Interviewer: The target is the phosphocarrier protein HPr from Mycoplasmatota: MVTFSGTVIDKLGFHARPASKVAKLAAEFKSEVKIFTGEKSGNAKSIMNIMALGIKSGADFRFEITGEDENEAAKAIKDLIIAEKLILE

The starting minibinder is: DENTESAKTLKKEYKNTKKAKKVLSKISPKAAEKVIRIMKKGIKKAKKEPKKSAKAMDDAYDTTFDFLDNIDIPDEKNAKRMQKAKNII

Computed backbone of the complex, before any changes:
């Protein structure tokens, strides 16, 4: 299992556009991809599951990725959300 | 209740889709009508089969963003309108 955390800097939060890109990328991997905000969690391969978490600007989130391609998935998803300016670094 | 949270999210997304339609109409009335049709169909399907609501909405978001991402917009003013519409959705 690989984990990484971030804080949303996008003024609109983890809104539908970045959620769509994350879900689409995550679906390319065999690993299970879960996203957490506090105690709430959802399947990050689902746009609707991400959106339902209501992760606003300034809120923290954590990915938990488990599977044979977990390292590749974690790197790809982290690079994507940095490129989309959802988080820094 | 997860079904209650999904119903609240669907209601919000319907309102957001209508707002996005107004912006898209300034770029292309045909594109605006296509987006509202795709999103309304997804919302209707999600309400009819609550257990499949995430898949119905994920399909609607994917179709909508794939459609919008492939519209050629050479004009900077309309490119800003397109980004605004994507952010509203």
């Amino acid at each position: 299992m690989v984990t990484f955390s971030g804080t949303v800097i996008d003024k609109l939060g983890f809104h539908a556009r970045p959620a769509s890109k994350v879900a689409k990328l995550a679906a390319e991997f065999k690993s299970e991809v879960k996203i957490f905000t506090g105690e709430k969690s959802g399947n990050a391969k689902s746009i609707m599951n991400i959106m339902a978490l209501g992760i606003k600007s300034g809120a923290d989130f954590r990915f938990e990725i488990t599977g044979e391609d977990e390292n590749e998935a974690a790197k790809a998803i982290k690079d994507l959300i940095i490129a989309e300016k959802l988080i820094l670094e | 209740d997860e079904n209650t949270e999904s119903a609240k999210t669907l209601k919000k997304e319907y309102k957001n889709t209508k707002k996005a339609k107004k912006v898209l109409s300034k770029i292309s009335p045909k594109a605006a009508e296509k987006v509202i049709r795709i999103m309304k169909k997804g919302i209707k399907k999600a309400k009819k089969e609550p257990k499949k609501s995430a898949k119905a909405m994920d399909d609607a978001y994917d179709t909508t963003f794939d459609f919008l991402d492939n519209i050629d917009i050479p004009d900077e003013k309309n490119a800003k309108r397109m980004q605004k519409a994507k952010n509203i959705i």

Designer: Every structure here is a computed model of the two proteins together, so the binding outcomes are predictions rather than measurements.

Interviewer: What happens with Asp58 to Tyr and Phe65 to Met, both in the binder's third helix?

Designer: Predicted binding is far weaker, and the variant has no reliable placement on HPr. Asp58 normally hydrogen-bonds to the target's Ser46 and the backbone of its Ile47 and Met48, while Phe65 rests against target Ala16, Arg17 and Ser20. Losing either the compact acid or the aromatic ring could be responsible.

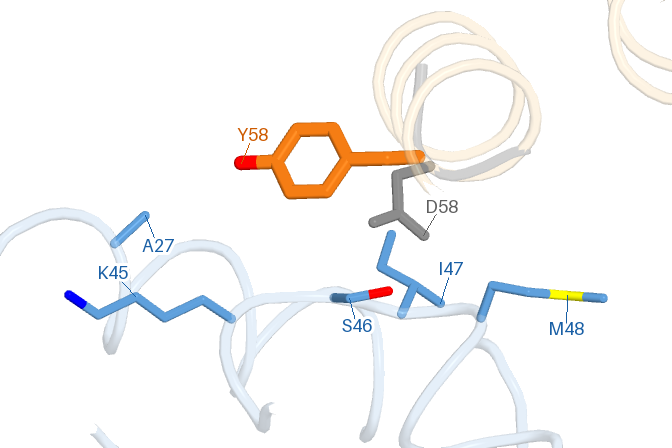
Binder Asp58 to Tyr is overlaid on the earlier pose, with the old side chain gray, the new one orange and target residues, including Ser46, Ile47 and Met48, blue. These views use one predicted model apiece and draw its polar contacts as dashes; the text follows the consensus of the predictions, so the two can differ.

Interviewer: And Asn87 to Ile, in the binder's fourth helix?

Designer: It comes out behind the starting design in the prediction. Asparagine touches the target's Leu12, and isoleucine reaches both Leu12 and His15. The added contact does not help, perhaps because this spot suits a polar group.

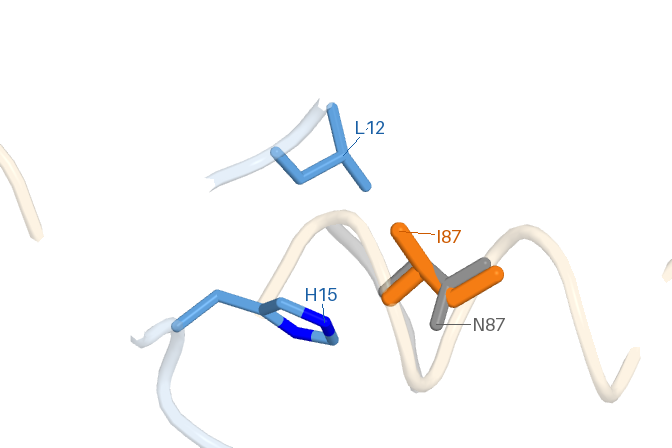
Binder Asn87 to Ile is shown beside target Leu12 and His15.

Interviewer: How about Asp58 to Phe with Asp69 to Tyr?

Designer: That variant falls far behind in the prediction, with no dependable docking arrangement. Aromatic rings replace two acids on the binder's third helix: the one hydrogen-bonded around target Ser46, and the one forming a salt bridge with target Arg17. Both losses could matter.

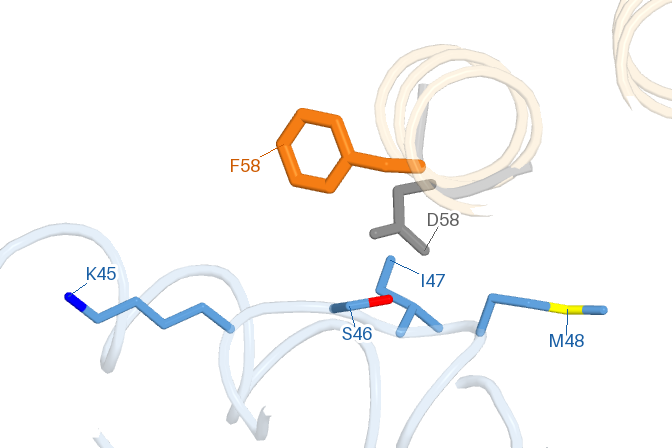
Binder Asp58 to Phe is overlaid on the earlier pose near target Ser46, Ile47 and Met48.

Interviewer: What about Ala54 to Tyr and Phe65 to Ser, on that same helix?

Designer: Predicted binding is much weaker, and the binder's position is uncertain. Ala54 only grazes the target's Ser46, Met48 and Asn49, so tyrosine might crowd them. Serine, meanwhile, cannot supply the broad surface that Phe65 lays against target Ala16, Arg17 and Ser20.

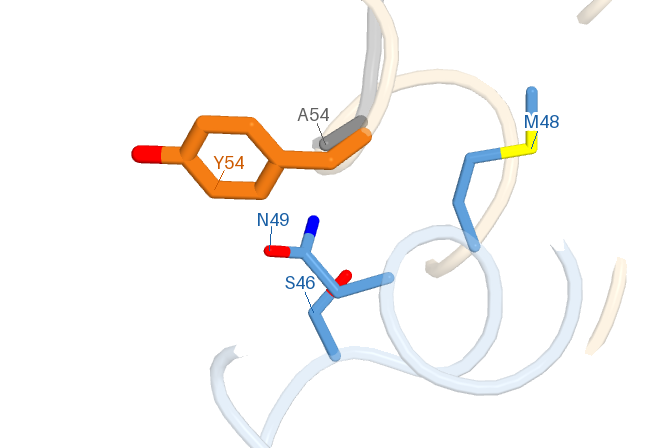
Binder Ala54 to Tyr is overlaid on the earlier pose near target Ser46, Met48 and Asn49.

Interviewer: How does the binder fare with Asn87 to Val?

Designer: It comes out behind in the prediction, so the starting sequence remains the working design. Like isoleucine, valine keeps the contact with target Leu12 and adds His15. Both branched hydrocarbons do worse, which suggests the amide is useful here.

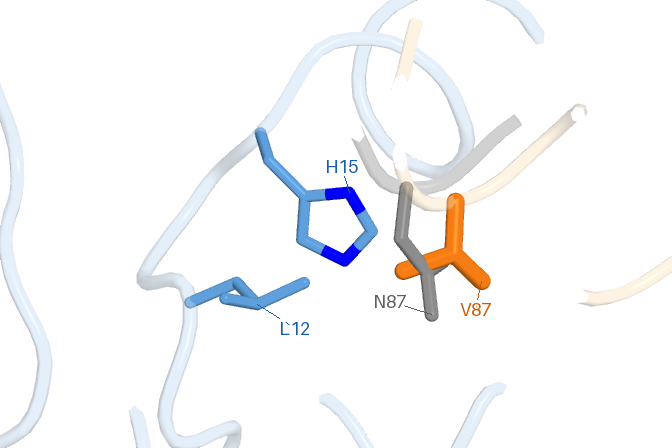
Binder Asn87 to Val appears next to target Leu12 and His15.

Interviewer: What does Glu5 to Leu do, in the loop near the binder's amino terminus?

Designer: Predicted binding is stronger, and this becomes the working design. Glutamate has no lasting contact with HPr, whereas leucine settles against the target's Met48, a plausible gain because two hydrophobic side chains shield each other from water. The binder's Glu2 also picks up a backbone hydrogen bond with target Asn49.

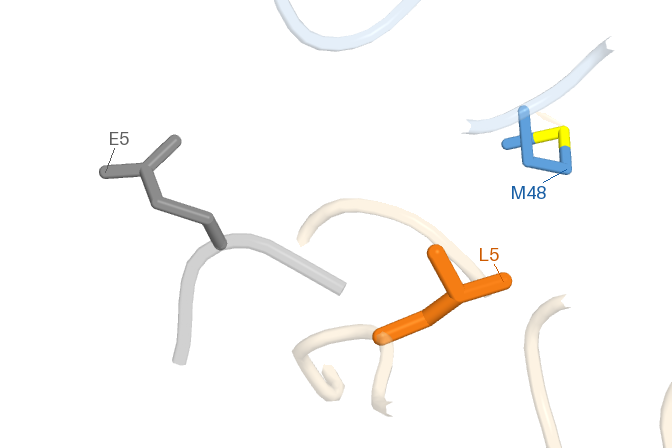
Binder Glu5 to Leu is shown by target Met48, with the old binder overlaid on the new pose.

Interviewer: From there, what about Leu5 to Phe with Phe65 to Val?

Designer: The pair comes out far behind in the prediction and yields no trustworthy pose. Phenylalanine may fit target Met48 less well than leucine, and valine may be too short to cover target Ala16, Arg17 and Ser20. Each Phe65 replacement so far has a companion mutation, so its own cost is unclear.

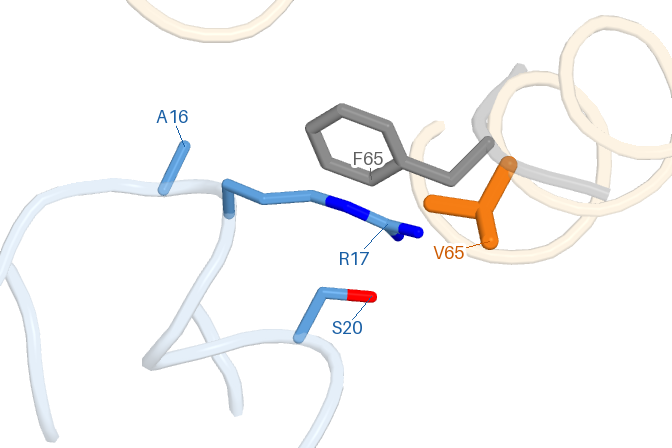
Binder Phe65 to Val is overlaid on the earlier pose near target Ala16, Arg17 and Ser20.

Interviewer: And the binder's Asp69 to Gln, by itself?

Designer: Predicted binding is far weaker. Aspartate forms a salt bridge with the target's Arg17, while neutral glutamine finds no consistent partner. Since this is the only mutation, it suggests that negative charge near that arginine matters and that polarity alone is no substitute.

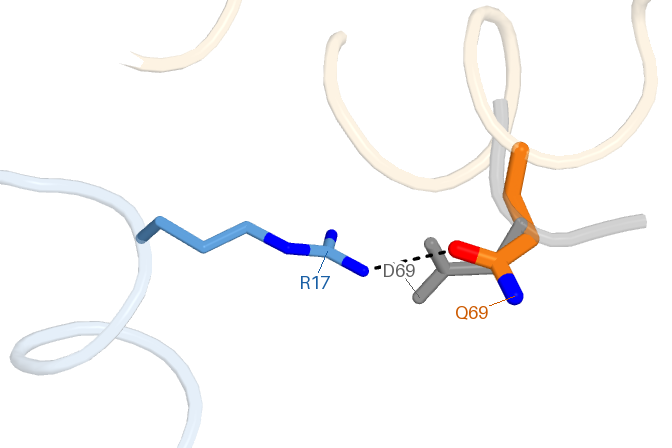
Binder Asp69 to Gln is shown with target Arg17.

Interviewer: What comes of Glu2 to Asn in the binder's opening loop, with Gln83 to Asp in its fourth helix?

Designer: This variant comes out ahead in the prediction, and both mutations carry forward. Asn2 keeps the backbone hydrogen bond with target Asn49 and now nestles against that residue too. Where Gln83 has no stable contact, Asp83 makes a salt bridge and a backbone hydrogen bond with target Arg17, which also gains contacts with the binder's Lys86 and Asn87. Either site could supply the benefit.

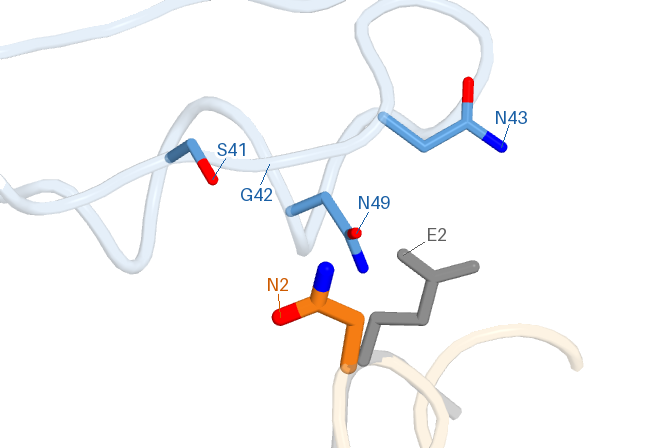
Binder Glu2 to Asn appears near target Ser41, Gly42, Asn43 and Asn49.

Interviewer: How does Asp58 to Leu compare?

Designer: Predicted binding is much weaker, with no convincing placement of the binder. Leucine has a similar branched shape, but its side chain cannot accept hydrogen bonds from target Ser46 or the backbone of Ile47 and Met48. It probably covers those polar groups without satisfying them.

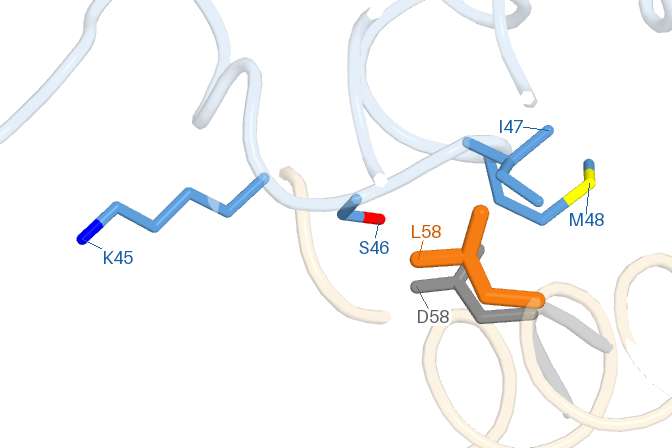
Binder Asp58 to Leu is overlaid on the earlier pose near target Ser46, Ile47 and Met48.

Interviewer: What about Asp62 to Phe in the binder's third helix, plus Ile89 to Met at its tail?

Designer: Together they give stronger predicted binding and join the working design. Asp62 only skims the target's Ser20, Lys24 and Ile47, but phenylalanine lies against Ala23, Lys24 and Ile47, whose hydrocarbon portions suit a ring. Binder residue 89 hardly reaches target Ala16 either way, so Phe62 is the likelier contributor, though it is not isolated. Elsewhere, target Arg17 pairs with the binder's Asp69 in place of Asp83, and binder Tyr61 loses contact with target Ile47.

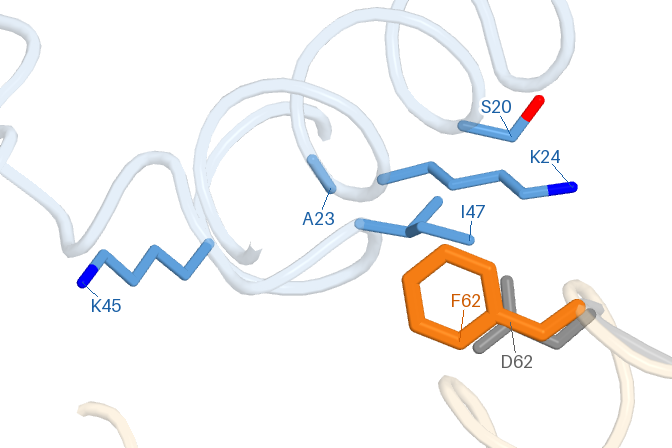
Binder Asp62 to Phe is shown among target Ser20, Ala23, Lys24 and Ile47.

Interviewer: And Asp58 to His?

Designer: It comes out behind in the prediction. Histidine still touches target Ile47 and bonds to its backbone, but loses the hydrogen bonds to Ser46 and Met48. The binder's Phe62 also leaves target Ala23 and Ile47, and the contacts around target Arg17 rearrange. Histidine seems to do only part of aspartate's job while disturbing nearby packing.

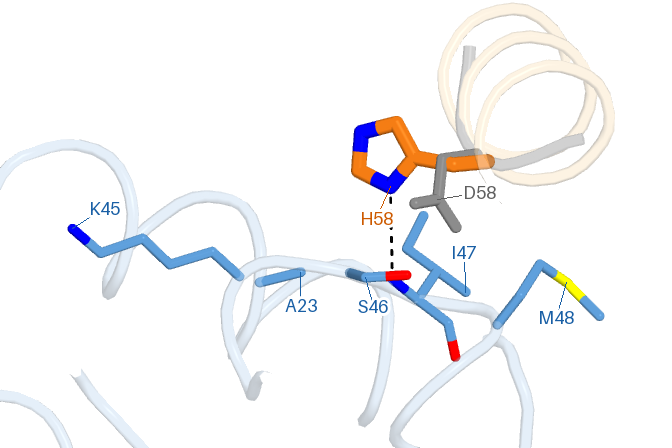
Binder Asp58 to His appears with target Ala23, Ser46, Ile47 and Met48.

Interviewer: What happens with Tyr61 to Asn and Phe62 to Tyr, neighbors on the binder's third helix?

Designer: Predicted binding is weaker. Tyr62 keeps the ring's packing and adds hydrogen bonds to the target backbone at Ala23, Lys24 and Lys45. However, Tyr61 in the working design lies against target Ala16, Met48 and Met51, whereas asparagine merely brushes Ile47 and Met48. That lost hydrophobic cover may outweigh the new bonds.

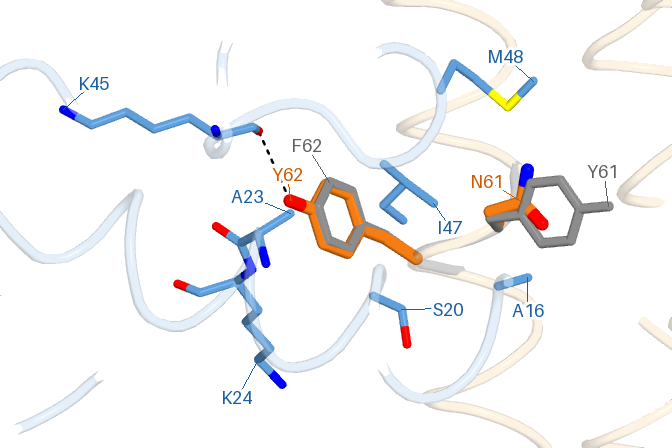
Binder Tyr61 to Asn and Phe62 to Tyr are shown with target Ala16, Ala23, Lys24, Lys45, Ile47 and Met48.

Interviewer: How about Ala54 to Lys with Phe62 to Ser?

Designer: In the prediction, this comes out behind the working design. Lys54 reaches target Met48 and hydrogen-bonds to Asn49, but the binder's Asn2 loses its hold on that asparagine. Serine gives up the ring's packing against target Ala23, Lys24 and Ile47, and scarcely meets Ser20 and Ile47. Either loss could cancel what lysine adds.

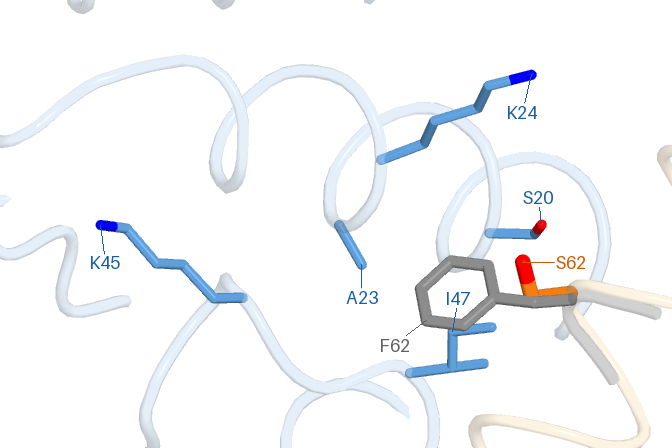
Binder Phe62 to Ser appears near target Ser20, Ala23, Lys24 and Ile47.

Interviewer: What if Asp58 to His is combined with Asp69 to His?

Designer: Predicted binding is far weaker, and no reliable complex emerges. The binder loses both the acid bonded around target Ser46 and the acid paired with target Arg17. His58 alone is less damaging, which suggests that replacing Asp69 adds a cost of its own.

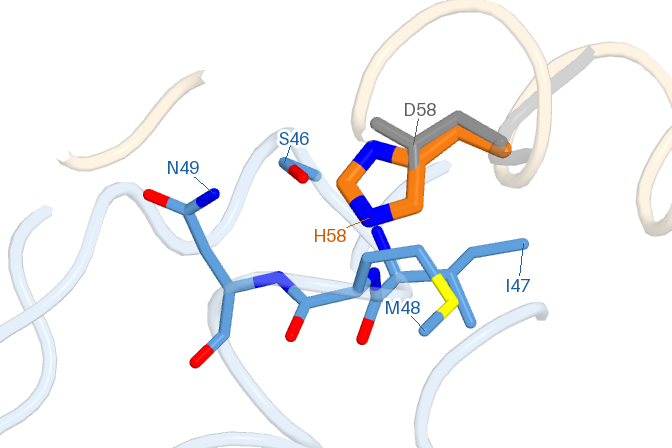
Binder Asp58 to His is overlaid on the earlier pose near target Ser46, Ile47, Met48 and Asn49.

Interviewer: And Leu5 to Tyr, with Lys86 to Phe in the binder's fourth helix?

Designer: The variant comes out far behind in the prediction. Tyr5 keeps leucine's contact with target Met48, reaches Ala52 and hydrogen-bonds with Met48 and Asn49. Phe86 rests against target Arg17, removing a positive charge close to it. These changes look favorable, so the contacts do not explain the result.

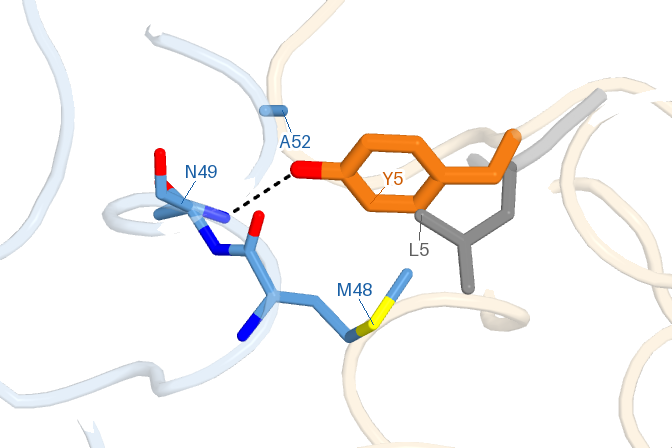
Binder Leu5 to Tyr is shown beside target Met48, Asn49 and Ala52.

Interviewer: What do Ala54 to Phe and Asn87 to Asp do?

Designer: They make predicted binding weaker. Phe54 turns alanine's light touch into packing against target Met48, Asn49 and Ala52. Asp87 keeps target Leu12, adds His15 and forms a salt bridge with Arg17. Yet binder Asn2 lets go of target Asn49, and binder Asp58 loses its packing against target Ile47, so the bulky ring may be displacing useful neighbors.

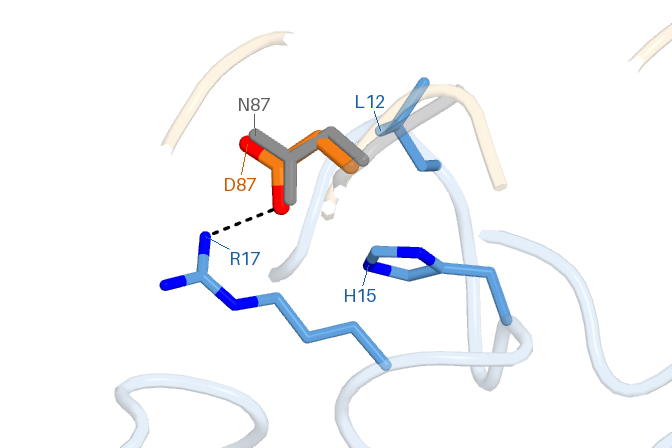
Binder Asn87 to Asp appears with target Leu12, His15 and Arg17.

Interviewer: How about Asn2 to Ser, with Glu13 to Ile in the binder's first helix?

Designer: This pair comes out ahead in the prediction and is kept. Ser2 retains the backbone hydrogen bond with target Asn49, without asparagine's packing. Ile13 touches target Met48 as glutamate does, but offers it a nonpolar partner, which may suit it better. Binder Tyr61 regains target Ile47, and target Arg17 switches from the binder's Asp69 to Asp83. Neither mutation can be credited alone.

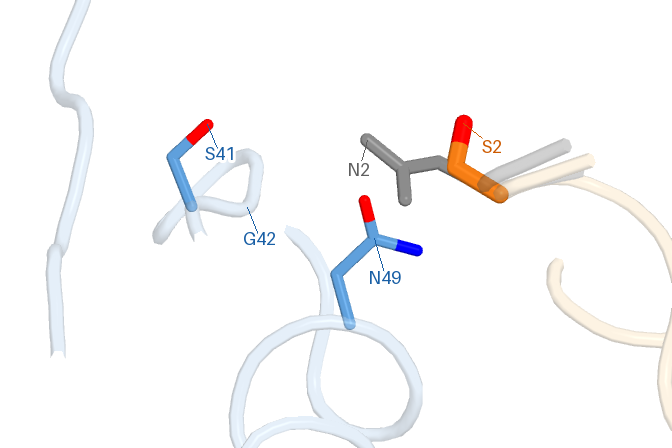
Binder Asn2 to Ser is shown near target Ser41, Gly42 and Asn49.

Interviewer: Which design ranks highest overall?

Designer: That one, with far stronger predicted binding than the start. It carries Glu2 to Ser, Glu5 to Leu, Glu13 to Ile, Asp62 to Phe, Gln83 to Asp and Ile89 to Met, and its interface is modeled with confidence.

Its sequence is: DSNTLSAKTLKKIYKNTKKAKKVLSKISPKAAEKVIRIMKKGIKKAKKEPKKSAKAMDDAYFTTFDFLDNIDIPDEKNAKRMDKAKNIM

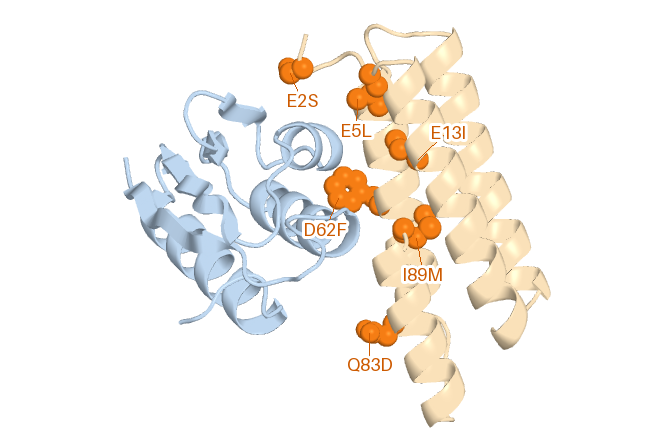
The whole final complex shows the target in pale blue and the binder in pale orange, with side chains that differ from the start as orange spheres.

Interviewer: So what does this target want from a binder?

Designer: The predictions favor a small hydrogen-bonding anchor with hydrophobic packing around it. The anchor is the binder's Asp58, facing target Ser46 and the backbone of Ile47 and Met48. The side chain of that Met48 is covered by the binder's Leu5, Ile13, Met57 and Tyr61, while binder Ser2 makes a backbone bond with target Asn49. Aromatic rings at binder positions 61, 62 and 65 span the target's Ile47 and its helix from Ala16 to Lys24.

They also favor acids facing the target's positive charges: binder Asp66 for target Lys24, and binder Asp83 and Asp69 near target Arg17. Asp69 looks worth keeping even though Asp83 holds the salt bridge in the final model. Binder Asn87 adds a hydrogen bond to that arginine.

The clearest things to avoid in the binder are replacing Asp58, neutralizing Asp69 and putting a branched hydrocarbon at 87. Enlarging Ala54 or Leu5, removing the rings at 61, 62 or 65, and placing phenylalanine at 86 also accompany weaker predicted binding, though that evidence comes only from paired mutations.